Client: The target is a MoaD/ThiS family protein from Chitinophagaceae. Its site mixes greasy side chains with charged and polar ones, so how does a binder cover the former without stranding the latter away from water?

The target sequence: MPLTVSLFGQLSDITGSNIIEVENVIDTNSLINNIKERFPLIKDNKFAVAVDKKIIRENTLLTEQSLVALLPPFSGG

The starting 70-residue minibinder: DVRAELRRLARRFRRRYRRARREEGRPGFDEDRFEAYEFLLFLASDYAIDGMSENDKRQLAVFLQEFLRD

Consultant: Edits to the binder can explore that, each variant being compared with the reference, the best design so far. All structures and binding effects here are computed, not measured.

Client: Is predicted binding gained or reduced with D30N in a loop and Q59D in helix 4? The start has no reliable pose, so their original contacts are unknown.

Consultant: Reduced, by prediction. One acid disappears and another appears, but with the binder still unplaced, no contact explains the decline.

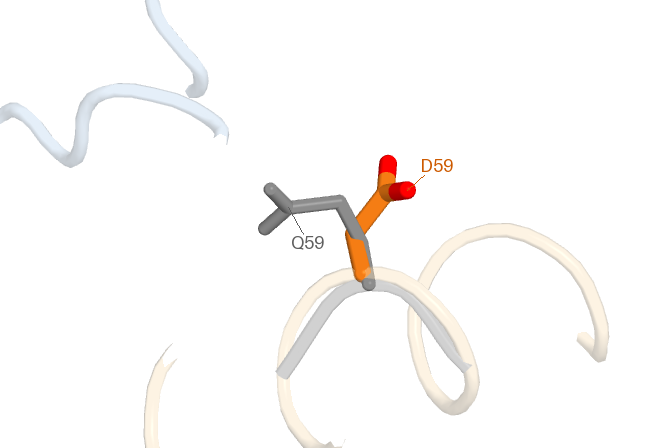
Q59D in superimposed designs, with no target residue near enough to draw; close-ups show old side chains gray, new ones orange and target residues blue. These views use one predicted model apiece and draw its polar contacts as dashes; the description keeps to bonds found in a majority of the models.

Client: What do E35Q in helix 2, and D56Y and E66W in helix 4, do to modelled binding? Their original partners are also unknown.

Consultant: They weaken predicted binding. Removing three acids and adding two aromatic rings yields no dependable pose to interpret.

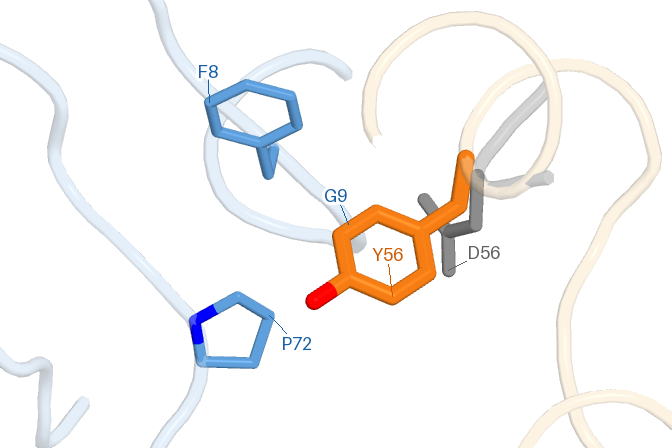
D56Y in superimposed designs, with target Phe8, Gly9 and Pro72.

Client: True or false: with L43I in helix 2 and D70E at the tail, neither having known contacts, the variant is predicted to bind less tightly than the reference.

Consultant: True, it is predicted to bind less tightly. Both edits are conservative, and the pose remains too uncertain to say why.

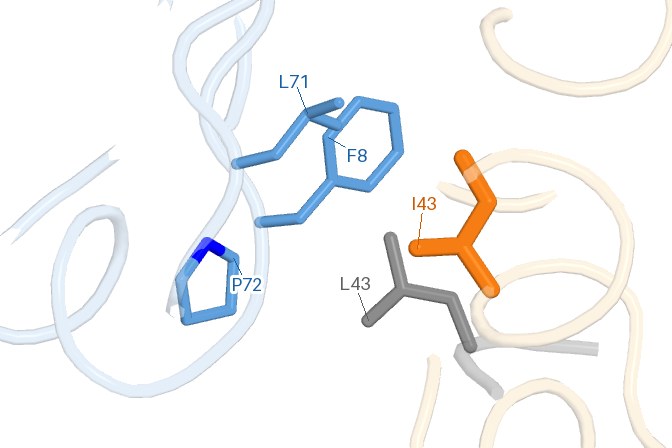
L43I with target Phe8, Leu71 and Pro72.

Client: Is computed binding gained or reduced with F42D in helix 2 and E66K in helix 4, again without known partners?

Consultant: Gained, in the model, and this becomes the reference. A credible pose appears: binder Asp42 rests against target Phe74 and hydrogen-bonds to Ser75 and its backbone, while binder Lys66 lies against target Leu67. Those hydrogen bonds, impossible for a phenylalanine side chain, may anchor the helix, though either edit could be responsible.

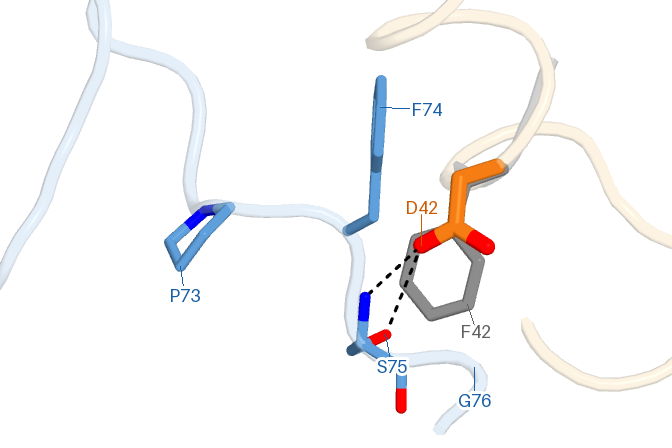
F42D with target Pro73, Phe74, Ser75 and Gly76.

Client: What do A36L and Q59H do? Ala36, in helix 2, touches target Lys54 and Ile55, and Gln59 touches target Asn18 and Ile19.

Consultant: They strengthen predicted binding, and both carry forward. Leu36 additionally reaches target Ala50 and Lys53. His59 adds target Ser6 and Phe8, and a hydrogen bond to Asn18's backbone. Together they probably fill enough space to outweigh a lost salt bridge between binder Asp70 and target Lys53.

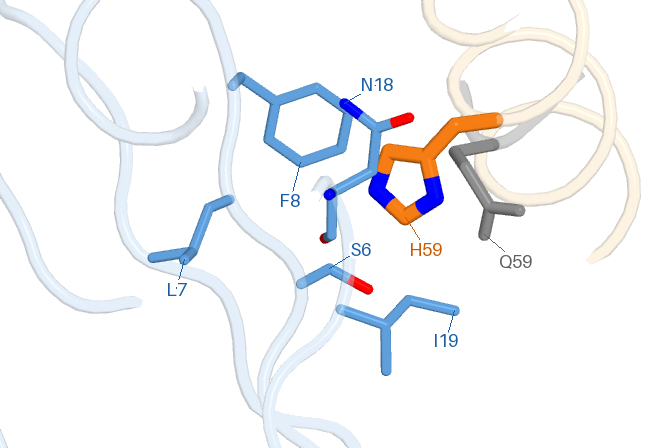
Q59H with target Ser6, Leu7, Phe8, Asn18 and Ile19.

Client: True or false: the variant with R33V and D70G is expected to bind less tightly. Arg33, in helix 2, leans on target Lys53, which Asp70 only grazes.

Consultant: True, by prediction, and the pose becomes uncertain. Both edits shorten side chains near that lysine, perhaps removing support at the interface's edge.

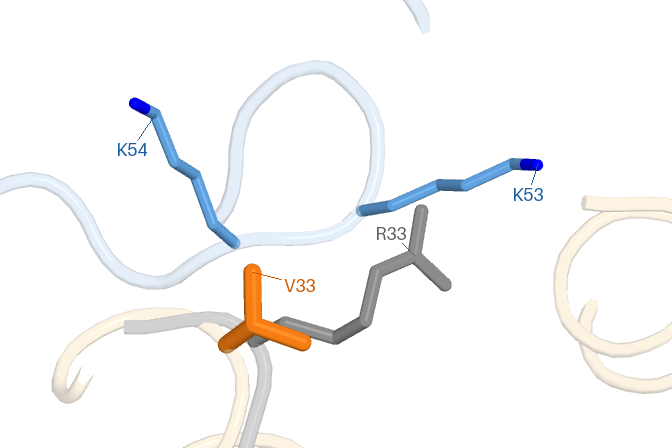
R33V with target Lys53 and Lys54.

Client: Is predicted binding gained or reduced with D30E, K66E and R69K? Asp30 forms a salt bridge with target Lys54. In helix 4, Lys66's backbone hydrogen-bonds to target Lys53, which Arg69 brushes.

Consultant: Reduced, as modelled. Positions 66 and 69 keep their contacts, but Glu30 finds no steady partner. The salt bridge may need aspartate's shorter reach, although the charge reversal at 66 could also matter.

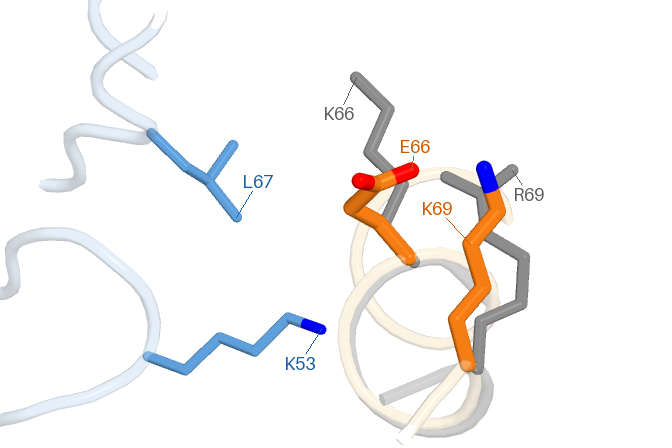
K66E and R69K with target Lys53 and Leu67.

Client: What do L36K, D56S and L60Y do? Leu36 covers target Ala50 and Lys53 through Ile55. Asp56 hydrogen-bonds to target Asn18 but sits near the like-charged Asp13. Leu60, in helix 4, meets target Phe8.

Consultant: They greatly weaken predicted binding, leaving no trustworthy pose. Any relief of acid repulsion may be swamped by putting a charge and a bulkier, more polar ring where two leucines pack.

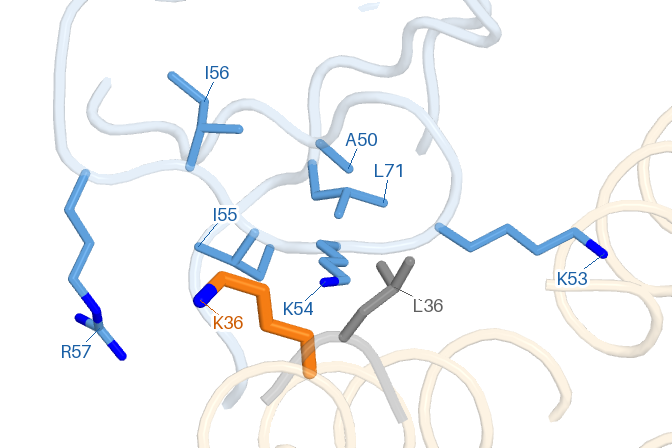
L36K overlaid on the reference pose, with target Ala50, Lys53 through Arg57, and Leu71.

Client: True or false: the D32I variant is predicted to bind less tightly. Asp32, in helix 2, touches target Lys54, forms a salt bridge with Arg57 and shares a backbone-to-backbone hydrogen bond with Ile55.

Consultant: True, far less tightly in the prediction, with no settled pose. This single edit removes the charge that pairs with Arg57, and isoleucine's branching may also disturb the backbone bond.

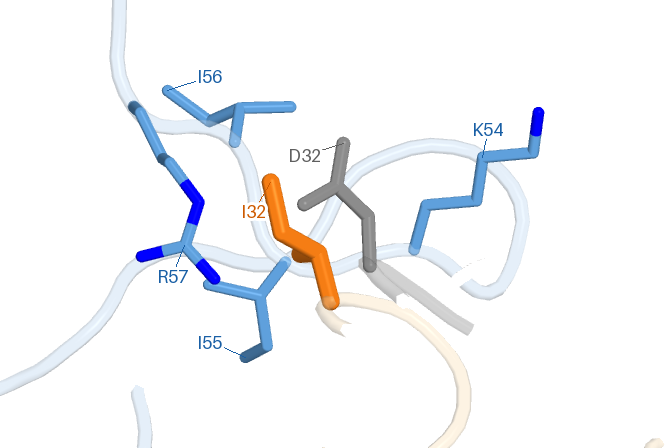
D32I overlaid on the reference pose, with target Lys54, Ile55, Ile56 and Arg57.

Client: Is modelled binding gained or reduced with L36K alone, replacing the leucine against target Ala50 and Lys53 through Ile55?

Consultant: Sharply reduced, by prediction, so this edit suffices to unsettle the pose. Lysine likely pays for burying its charge, especially beside two target lysines.

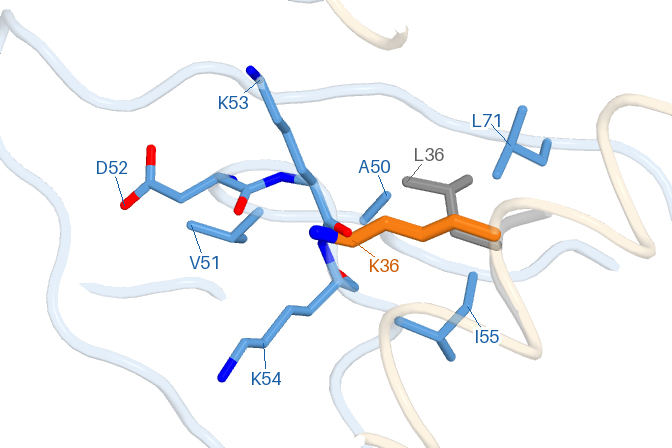
L36K overlaid on the reference pose, with target Ala50 through Ile55, and Leu71.

Client: What do L43R, F63L and R69M do? Leu43 contacts target Phe8 and Pro72; Phe63, in helix 4, covers target Ser6, Phe8 and Ala69; Arg69 skims target Lys53.

Consultant: They weaken modelled binding severely, and the pose is no longer reliable. Adding a charge and removing a ring beside Phe8 could each spoil that nonpolar patch.

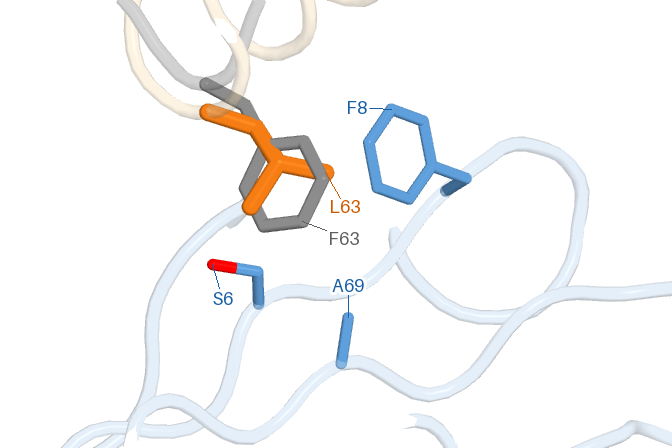
F63L with target Ser6, Phe8 and Ala69.

Client: True or false: the variant with L40F and F67Y is expected to bind less tightly. Leu40, in helix 2, just reaches target Leu71, and Phe67, in helix 4, rests on target Lys53.

Consultant: True, according to the prediction. Phe40 packs against target Phe8 and Leu71, while Tyr67 adds target Leu67 and a backbone hydrogen bond to Lys53. But binder Arg33 loses target Lys53, and binder Leu36 loses target Ala50, so the added bulk may displace neighbours.

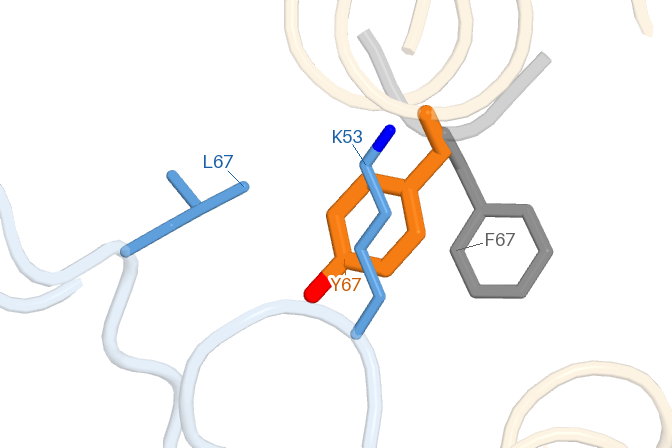
F67Y with target Lys53 and Leu67.

Client: Is predicted binding gained or reduced with E35F, E38Q and F63H? In helix 2, Glu35 touches target Ile55 and pairs with Arg57, and Glu38 touches target Phe74. Phe63 covers target Ser6, Phe8 and Ala69.

Consultant: Heavily reduced, as computed, without a dependable pose. Losing a salt bridge and making a packing ring more polar are both plausible causes.

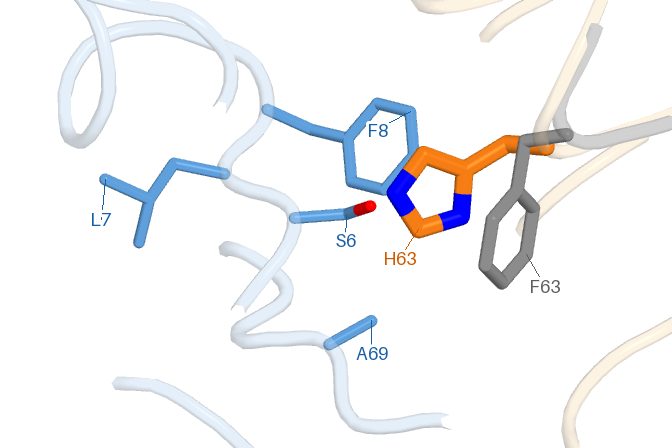
F63H overlaid on the reference pose, with target Ser6, Leu7, Phe8 and Ala69.

Client: What do L36W, D42L and L43W do? The leucines sit against the target around Ile55 and Phe8, respectively, and Asp42 hydrogen-bonds to target Ser75.

Consultant: They weaken predicted binding drastically, and no firm pose remains. The tryptophans may be too large, and leucine cannot supply aspartate's hydrogen bonds.

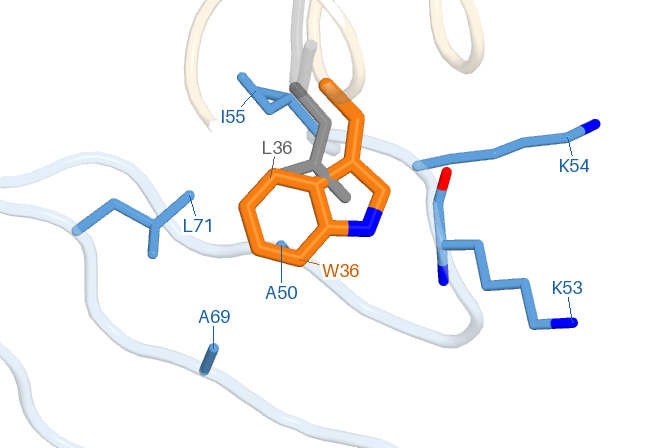
L36W with target Ala50, Lys53, Lys54, Ile55, Ala69 and Leu71.

Client: True or false: with E35Q, F39V and H59F, the variant is predicted to bind less tightly. Glu35 pairs with target Arg57; Phe39, in helix 2, spans target Ala48, Ile55 and Leu71 through Phe74; His59 hydrogen-bonds to target Asn18's backbone.

Consultant: True, in the model. Gln35 trades the salt bridge for a hydrogen bond, Val39 reaches only Leu71, and Phe59 keeps histidine's packing without its hydrogen bond. Any of these losses could contribute.

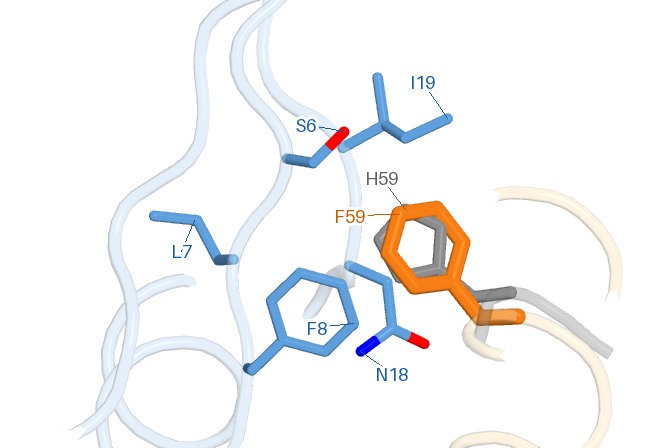
H59F with target Ser6, Leu7, Phe8, Asn18 and Ile19.

Client: Is computed binding gained or reduced with F67V, where the ring rests on target Lys53?

Consultant: Gained, by prediction, making this the reference. Val67 hardly touches Lys53, and binder Arg33 loses its packing there too. The contacts don't explain the gain; perhaps a smaller residue eases crowding.

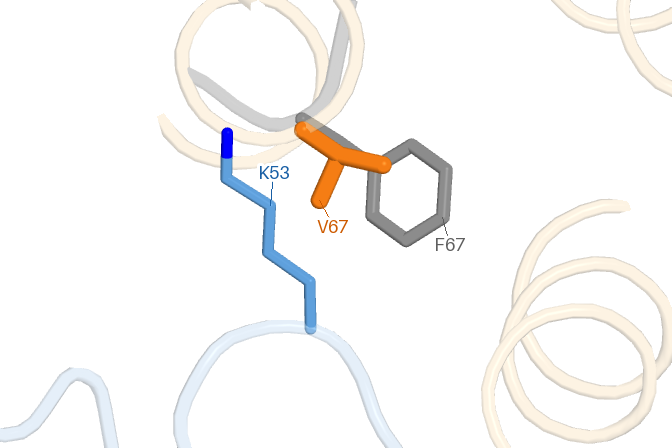
F67V with target Lys53.

Client: What do E24K, R33T and R69A do? Glu24, in a loop, has no steady partner; Arg33 grazes target Lys53 and Lys54, and Arg69 grazes Lys53.

Consultant: Nothing notable; predicted binding holds steady, and the reference stays. Lys24 remains unengaged, Thr33 hydrogen-bonds to target Lys53's backbone, and Ala69's backbone bonds to that lysine. These gains may offset packing lost by binder Asp30, Leu36 and Leu43.

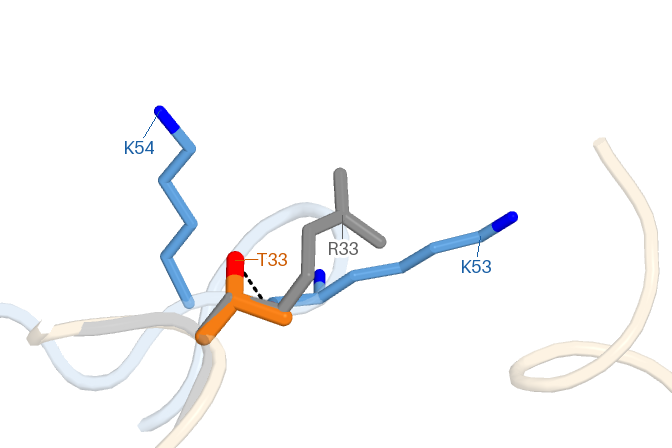
R33T with target Lys53 and Lys54.

Client: True or false: with F39L, N55S and D56Q, the variant is expected to bind less tightly. Phe39 spans target Ala48, Ile55 and Leu71 through Phe74. In helix 4, Asn55 brushes target Asn18, and Asp56 hydrogen-bonds to it.

Consultant: False; the variant is predicted to bind more tightly and becomes the reference. Ser55 hydrogen-bonds to Asn18 through side chain and backbone. Gln56 bonds to target Ser12 and Asp13, plausibly replacing repulsion with attraction. Leu39 keeps target Ile55, Pro73 and Phe74, while binder Leu36 and Leu40 settle onto target Leu71. Binder Asp32, Glu38 and Phe63 each lose some packing, and no edit can take sole credit.

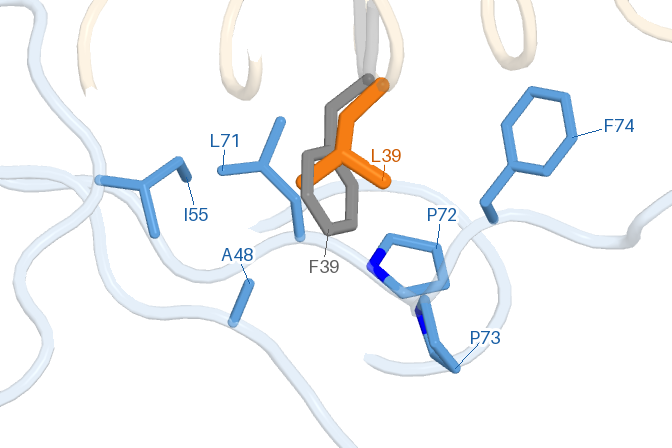
F39L with target Ala48, Ile55 and Leu71 through Phe74.

Client: Which design is best overall?

Consultant: That one, with far better predicted binding than the start and a confidently modelled interface. It carries A36L, F39L, F42D, N55S, D56Q, Q59H, E66K and F67V.

Its sequence: DVRAELRRLARRFRRRYRRARREEGRPGFDEDRFELYELLLDLASDYAIDGMSESQKRHLAVFLQKVLRD

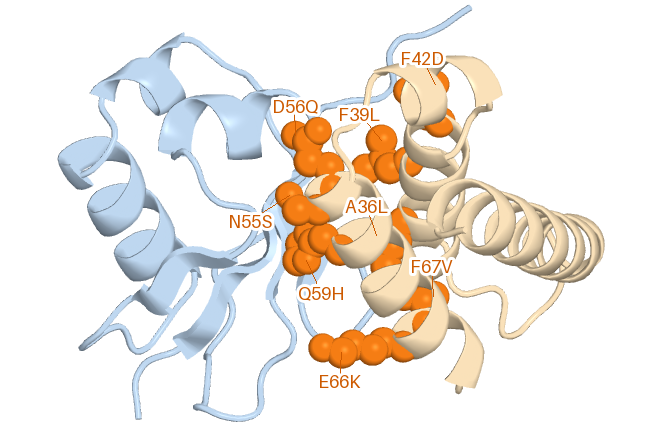
The final complex, with the target pale blue, the binder pale orange and side chains that differ from the start as orange spheres.

Client: What does this target want from a binder?

Consultant: The predictions favor a nonpolar centre: leucines at binder positions 36, 39, 40, 43 and 60, with Phe63, covering target Phe8, Ile55 and Leu71 through Phe74. Around it, they favor binder Asp30, Asp32 and Glu35 facing target Lys54 and Arg57, and binder Asp42 bonding to target Ser75. Binder Ser55, Gln56 and His59 supply hydrogen bonds around target Asn18 and Asp13, and position 67 prefers valine to an aromatic ring.

Single edits argue against lysine at 36 and isoleucine at 32. Grouped edits suggest, less firmly, avoiding oversized or charged residues in the centre, shrinking 39 to valine, or giving up the hydrogen bonds at 42 and 59.